# Reshaping the interface between a minibinder and a phage major tail protein

The target is a phage major tail protein of the TP901-1 family from Alistipes indistinctus, possibly a single domain of it: MPTPVITSENKILGNNFRLYLIEESTNTPIPTENNVSLSISNESIDSTDKRVNWAQFIDGVKGWTASEEFHYTQVKEDPGFKLVQKLISGDTRTQVIIGKISEEGDIAFKGYVRISGIDISAASNELMTCSMSLTGDGELEIVEKTAAA

The starting design is a helical minibinder of 93 residues: SEEMDEVIEEFYDFVKGEEKRSELLQLFLQMILELREQENERALERVYRKYKKKLLKAADKESREELERILRRVLSILKRRLRERIERRRRNQ

Predicted structure:
């Protein structure tokens, strides 16, 4: 099993670390994403946590949150616009993947989120940034990118 | 929730012409988030009036009537959803 990249309450950042909106078995990244973070609160692990497997790590999760920042365009087909629409228009939670899923063997996190905060900021009306606070709603799963398409 | 999607899209089209576009977007989205958390109509209407005042003040003067129409549609939808939630809770105990 791969070595965990995450320890308790760690913020996860990385090259190609992205948020994907899941719709009808399709994972759609947010093209204008500036930053995503994943914060996981889990049971304390011994100082030898380099040997902690992913199953033990996920079993200990007590809660999780995420943040998502992207350049906000008000274009209806833009995945960022779709994400805001889904989270705002209903009382439903939205399923996402957060992580890197570009190569076989990549490990990412899958779960449902609800929006808990949103900020729209702008240097001008033409350059707007959306920052969202997302609260995990239910379990967080580990998914592995496989060779099978 | 096609009805809510439609009014949100109407607001997005409205705000494209506004001088304070980002402020209006922020207030509108925050309003929806806060309104859907309310447990009774009196509380919901109080929150609505708070945001309506801020939104109308931020809007261009000539656009306020159109904005108010959009806001009333949002209120109508969220009031109905609240009534449905109350009814479900009453049945489920």
């Amino acid at each position: 099993m791969p070595t965990p990249v995450i320890t308790s309450e760690n913020k996860i950042l990385g090259n190609n670390f992205r948020l994907y909106l899941i719709e009808e078995s399709t994972n759609t990244p947010i093209p204008t994403e500036n930053n995503v973070s994943l914060s996981i609160s889990n049971e304390s692990i011994d100082s030898t946590d380099k040997r902690v497997n992913w199953a033990q790590f996920i079993d200990g999760v007590k809660g999780w949150t995420a943040s998502e920042e992207f350049h906000y365009t008000q274009v209806k087909e833009d995945p960022g616009f779709k994400l805001v629409q889904k989270l705002i228009s209903g009382d439903t939670r939205t399923q996402v993947i957060i992580g890197k899923i570009s190569e076989e063997g990549d490990i990412a996190f899958k779960g449902y989120v609800r929006i808990s905060g949103i900020d729209i900021s702008a240097a001008s009306n033409e350059l707007m940034t959306c920052s969202m606070s997302l609260t995990g709603d239910g379990e967080l799963e580990i998914v592995e990118k496989t060779a099978a398409a | 929730s096609e009805e809510m999607d439609e009014v949100i899209e109407e607001f997005y089209d409205f705000v494209k012409g506004e001088e304070k576009r980002s402020e209006l977007l922020q207030l509108f989205l925050q309003m929806i988030l806060e309104l859907r958390e309310q447990e009774n109509e009196r509380a919901l209407e109080r929150v609505y009036r708070k945001y309506k005042k801020k939104l109308l003040k931020a809007a261009d003067k000539e656009s306020r009537e159109e904005l108010e129409r959009i806001l009333r549609r949002v209120l109508s939808i969220l009031k109905r959803r609240l009534r449905e939630r109350i009814e479900r809770r009453r049945r489920n105990q």

The site combines a helical stretch of the target, from Phe81 to Ser89, with strand residues such as Ile115, Ile118, Ile120 and Met128 and loop residues such as Tyr72. The binder's first helix lies along the helical stretch, its second spans that stretch and the strands, and its fourth reaches in near target Ser89.

Nothing here is measured: the structures are predicted, and every effect comes from how a computed model rates the interface. Each candidate makes one swap in the binder and is compared with the best design so far.

## 1. Leu25 to Tyr

Leu25, in the binder's second helix, rests against the target's Tyr72, Ile120 and Met128. With tyrosine in its place, predicted affinity is lower, and the starting design stays.

The ring keeps those neighbors and adds a hydrogen bond to target Gln74, so the contacts alone do not explain the loss. A rigid, bulky ring may fit this greasy patch less comfortably than leucine.

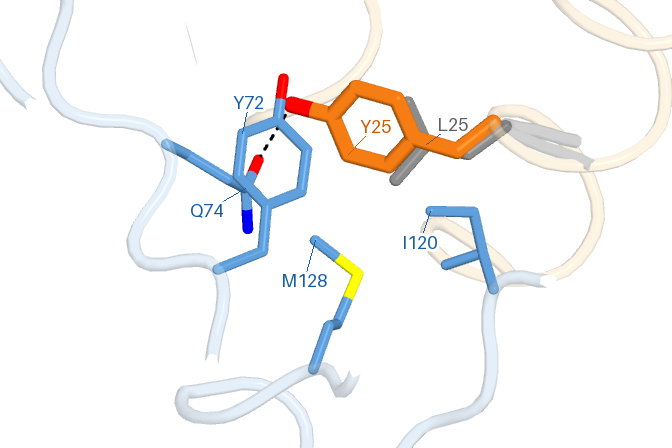
Leu25 to Tyr near Tyr72, Gln74, Ile120 and Met128, with the old side chain in gray, the new one in orange and target residues in blue. These views use one predicted model apiece and draw its polar contacts as dashes; the discussion ignores those that don't recur across predictions.

## 2. Arg81 to Thr

From the fourth helix, binder Arg81 donates a hydrogen bond to the backbone of target Ser89. Swapping it for threonine lowers predicted affinity, so arginine remains.

Threonine makes no lasting contact with the target. It is probably too short to cross a gap that arginine's long side chain spans.

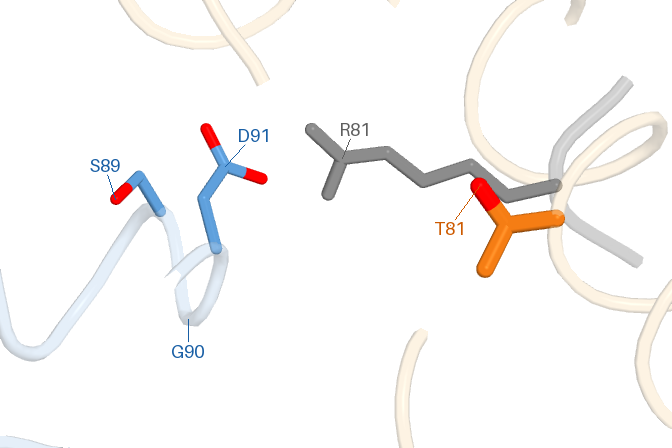
Arg81 to Thr beside target Ser89, Gly90 and Asp91.

## 3. Ser22 to Val

Binder Ser22, early in the second helix, touches target Met128. The valine candidate has about the same predicted affinity and is not carried forward.

Valine leans on target Ile120 instead. Trading one hydrophobic neighbor for another appears to be an even exchange.

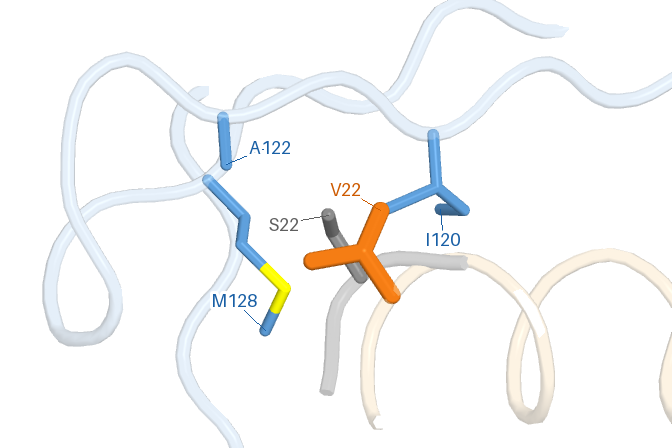
Ser22 to Val with target Ile120, Ala122 and Met128.

## 4. Tyr12 to Ile

In the first helix, binder Tyr12 hydrogen-bonds to target Tyr72 and lies against target Phe81. Isoleucine leaves predicted affinity essentially unchanged, and tyrosine is retained.

The hydrogen bond goes, but isoleucine still meets Phe81 and also touches target Gln74, while binder Glu9 gains contact with Phe81. Either the bond is worth little or the new packing makes up for it.

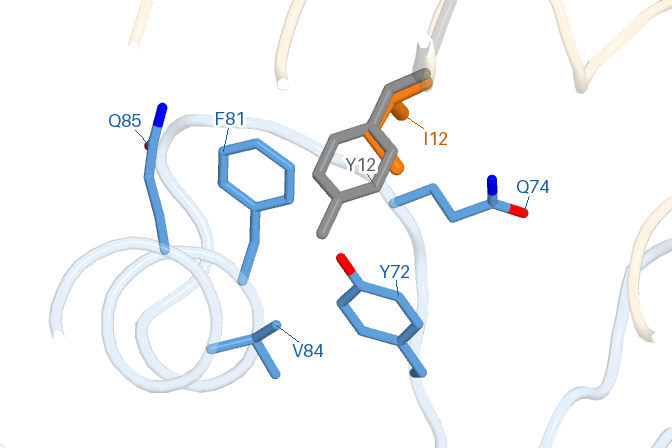
Tyr12 to Ile among target Tyr72, Gln74, Phe81, Val84 and Gln85.

## 5. Lys20 to Arg

Lys20 sits in the loop between the binder's first two helices, with no consistent target contact. Predicted affinity hardly moves with arginine, and the swap is set aside.

Arginine does not engage the target either. A neutral result is unsurprising when a swap keeps the charge and lies off the interface.

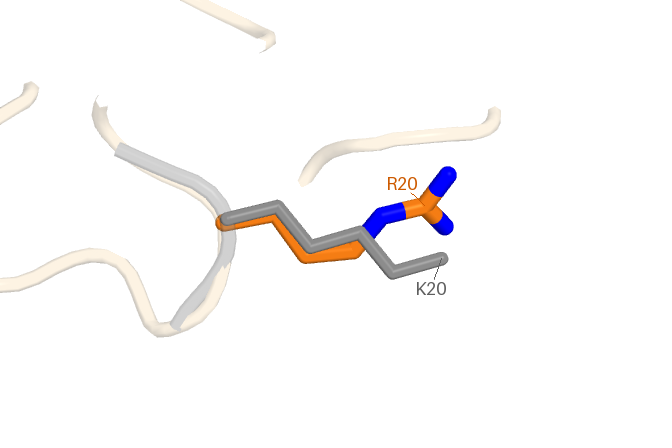
Lys20 to Arg, with no target residue close enough to be drawn.

## 6. Met4 to Glu

Near the start of the first helix, binder Met4 lies against target Ser89. Glutamate gives a far lower predicted affinity and is rejected.

The complex can no longer be modelled with confidence, so there are no new contacts to trust. One possible cause is that a carboxylate is costly to shield from water where methionine sat, especially with the target's acidic Asp91 in the adjoining loop.

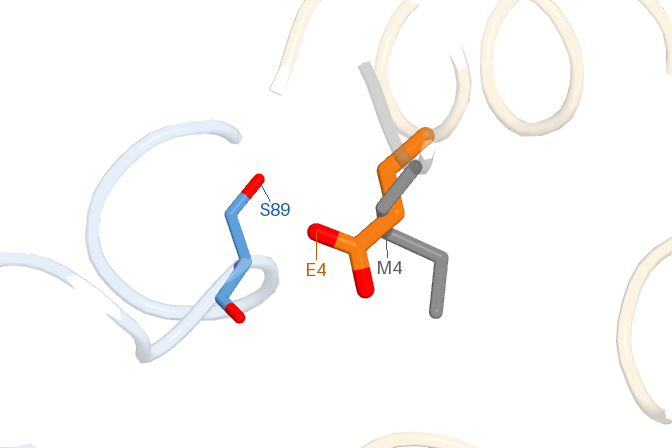
Met4 to Glu next to target Ser89.

## 7. Leu25 to Gln

This candidate returns to binder Leu25 and its patch of target Tyr72, Ile120 and Met128, now with glutamine. Predicted affinity is lower, so leucine stays.

Glutamine leaves the patch and touches only target Gln74, and binder Ser22 loses Met128. Both tyrosine and glutamine bring a polar group to Gln74 without a net benefit, which suggests that the position prefers a compact, wholly nonpolar side chain.

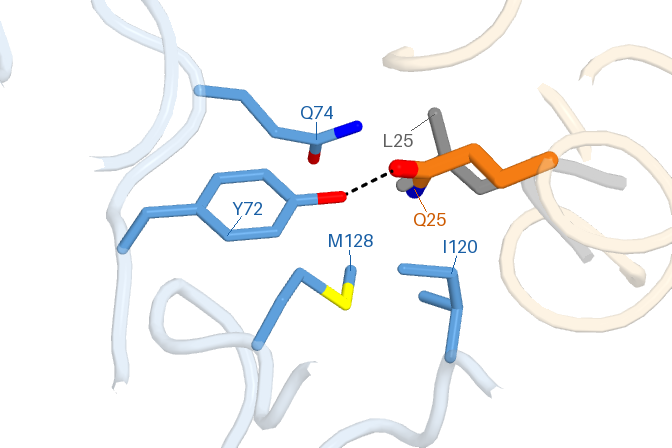
Leu25 to Gln with target Tyr72, Gln74, Ile120 and Met128.

## 8. Lys16 to Arg

Binder Lys16, late in the first helix, only grazes target Gln74. With arginine, predicted affinity is higher, and this candidate becomes the best design so far.

Arg16 has no persistent target contact, so the interface offers no direct explanation. Arginine is somewhat more helix-favoring than lysine and might steady the binder, but that is conjecture.

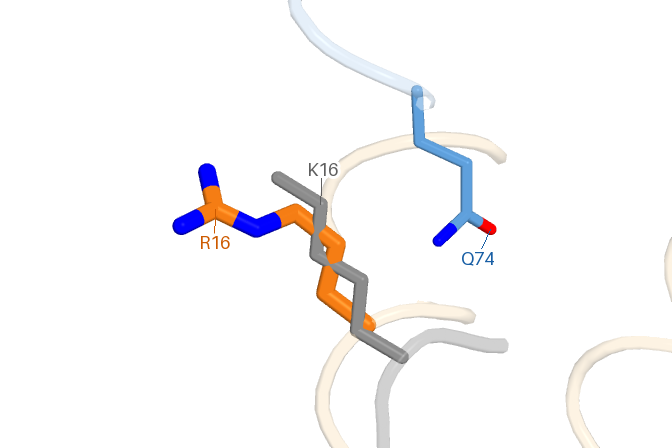
Lys16 to Arg near target Gln74.

## 9. Leu29 to Asn

In the middle of the second helix, binder Leu29 nestles among the target's Val84, Ile88, Ile118 and Ile120. Asparagine sends predicted affinity far lower, and the Arg16 design stands.

The prediction no longer settles on a reliable binding arrangement. These hydrophobic side chains, where the target's helix meets its strands, offer an amide no hydrogen-bond partners. Asparagine would likely give up its water for little return, and it is also a poor helix former.

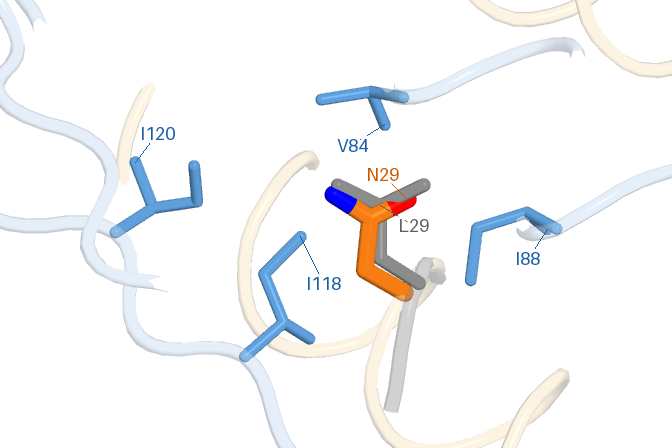
Leu29 to Asn, with the variant laid onto the earlier design's pose among target Val84, Ile88, Ile118 and Ile120.

## 10. Ile8 to Thr

Binder Ile8, in the first helix, sits against target Gln85, Ile88 and Ser89. Predicted affinity drops with threonine, and the swap is discarded.

The smaller, more polar side chain merely brushes Gln85, and binder Asp5 loses its hydrogen bond to Ser89. Binder Ser1 gains hydrogen bonds to target Asp91 and binder Glu9 touches target Lys76, but these apparently cannot replace the lost hydrophobic packing.

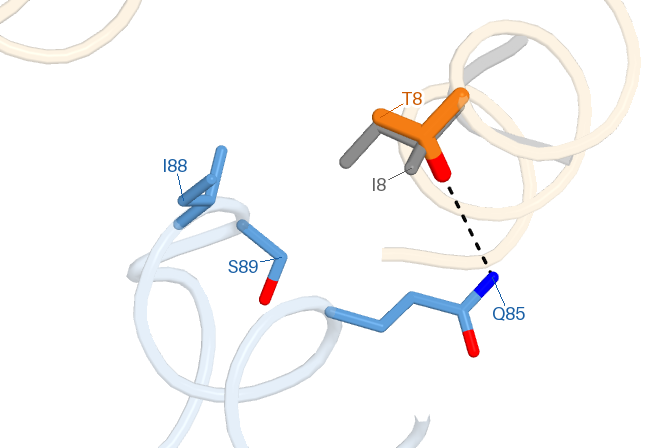
Ile8 to Thr against target Gln85, Ile88 and Ser89.

## 11. Arg85 to Tyr

Arg85, in the binder's fourth helix, makes only glancing contact with target Asp91. The tyrosine candidate has higher predicted affinity and, with Arg16 retained, becomes the best design so far.

Tyr85 itself has no stable hold on the target, but binder Arg81 now forms a salt bridge with Asp91. Removing a neighboring positive charge may free Arg81 to make that pairing. The gain comes even though binder Asp5 is now close to the like-charged Asp91 and binder Leu33 loses target Ile118.

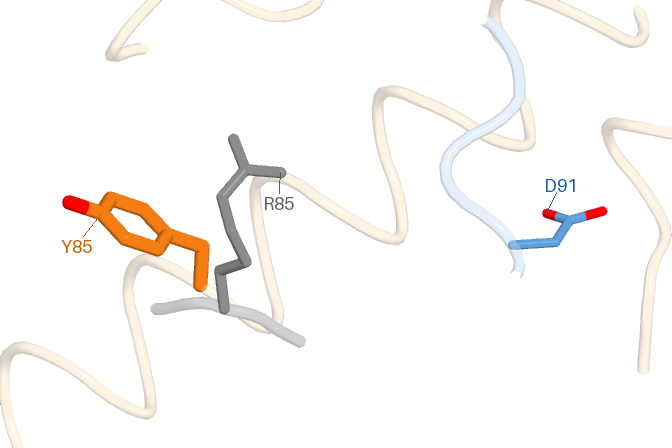
Arg85 to Tyr near target Asp91.

## 12. Asp5 to Glu

Binder Asp5, in the first helix, hydrogen-bonds to target Ser89 and has backbone hydrogen bonds with target Gln85 and Asp91, whose negative charge lies nearby. Glutamate raises predicted affinity and joins Arg16 and Tyr85 in the best design so far.

Glu5 keeps the backbone bonds and gives up the bond to Ser89. It lies along Gln85, Ser89 and Asp91 and forms a salt bridge with target Lys86, while binder Leu33 regains target Ile118. The like charge remains close, so the benefit probably comes from the extra methylene group, which adds packing and brings Lys86 within reach.

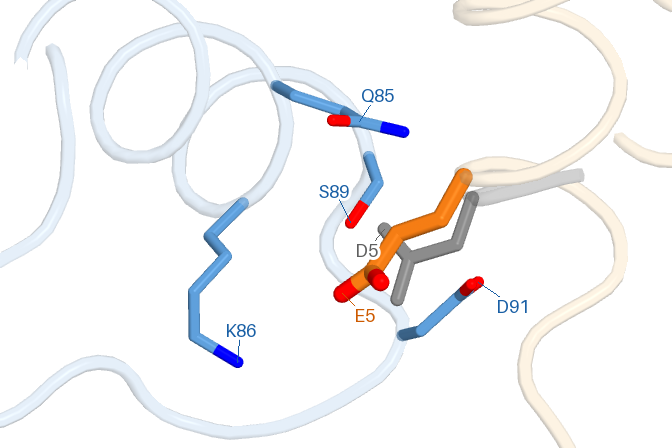
Asp5 to Glu with target Gln85, Lys86, Ser89 and Asp91.

## 13. Gln26 to Asn

In the current design, Gln26 of the binder's second helix rests on target Ile120. Shortening it to asparagine makes predicted affinity much lower, so glutamine stays.

Asn26 still touches Ile120 and even hydrogen-bonds to its backbone, while binder Arg21 and Leu25 pick up target Gln74 and Ile120, respectively. Farther away, binder Met4 and Glu5 lose their backbone bonds with target Asp91, and Glu5 loses Ser89. The shorter side chain may draw the binder into a shifted position, though the local contacts give little hint of so large a loss.

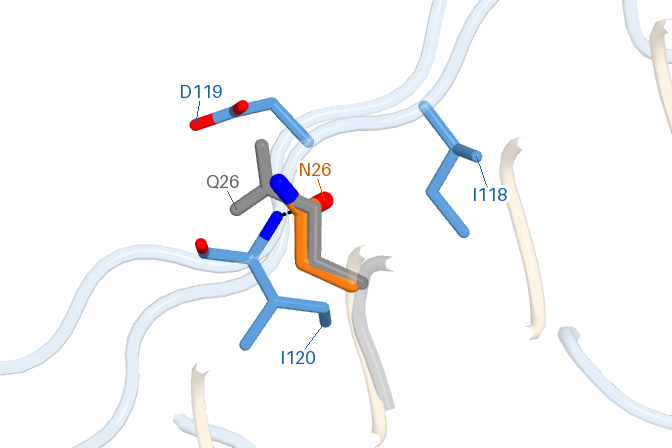
Gln26 to Asn beside target Ile118, Asp119 and Ile120.

## 14. Leu33 to Ile

Further along the second helix, binder Leu33 touches target Ile88, Ile115, Gly117 and Ile118. Its isomer isoleucine yields lower predicted affinity and is not kept.

Ile33 stays on the strand and adds target Ser116, but lets go of Ile88. The first helix also rearranges its contacts: binder Ser1 gains target Ser89, and binder Tyr12 and Asp13 gain target Lys76, but Met4 loses its bond with Asp91 and Glu5 its salt bridge with Lys86. Leucine branches farther from the backbone, which probably lets it span the target's helix and strand together.

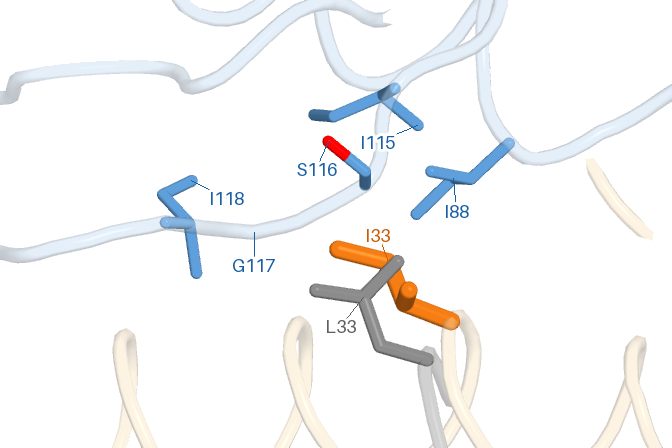
Leu33 to Ile among target Ile88, Ile115, Ser116, Gly117 and Ile118.

## 15. Arg81 to Gln

Binder Arg81 now has both its hydrogen bond to the backbone of target Ser89 and a salt bridge with target Asp91. With glutamine, predicted affinity is far lower, and arginine is retained.

Like threonine earlier, glutamine fails to hold the target. Binder Glu5 also loses target Lys86 and Ser89, and Met4 loses Asp91, despite new hydrogen bonds from binder Ser1 and Gln26. Both replacements are shorter than arginine and uncharged, so reach and positive charge may each matter.

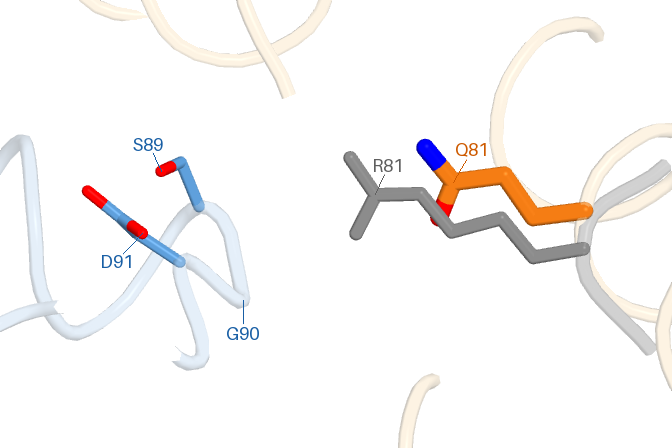
Arg81 to Gln beside target Ser89, Gly90 and Asp91.

## The final design

The best design overall is the candidate from step 12: SEEMEEVIEEFYDFVRGEEKRSELLQLFLQMILELREQENERALERVYRKYKKKLLKAADKESREELERILRRVLSILKRRLREYIERRRRNQ

It carries Lys16 to Arg, Arg85 to Tyr and Asp5 to Glu. Its predicted affinity is far higher than that of the start, and its interface is modelled with confidence.

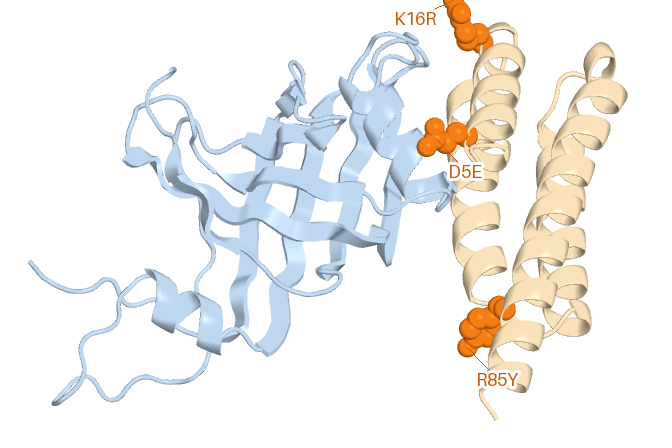
The whole final complex, with the target in pale blue, the binder in pale orange and the side chains that differ from the start as orange spheres.

## What this target wants from a binder

The predictions favor a well-fitted hydrophobic center. Binder Leu29 sits among target Val84, Ile88, Ile118 and Ile120, flanked by Leu25 near Tyr72 and Met128 and by Leu33 between Ile88 and the strand. Binder Ile8 and Met4 cover the end of the target's helix. Polar replacements at 4, 8, 25 and 29 all lower predicted affinity, most sharply at 4 and 29, and even isoleucine is a poorer substitute at 33.

Around that center, the predictions favor long polar side chains: binder Arg81 for the target's Ser89 backbone and Asp91, Glu5 for target Lys86, and glutamine over asparagine at 26. Binder Arg36 also bonds to the backbone of target Leu87 and Ile88, though no swap tests it. Arg16 and Tyr85 are favored without steady contacts of their own, while positions 12, 20 and 22 tolerate the swaps tried.

The modelled results argue against putting polar groups into the hydrophobic center, shortening the side chains at 26 and 81, or taking a new hydrogen bond as proof of improvement.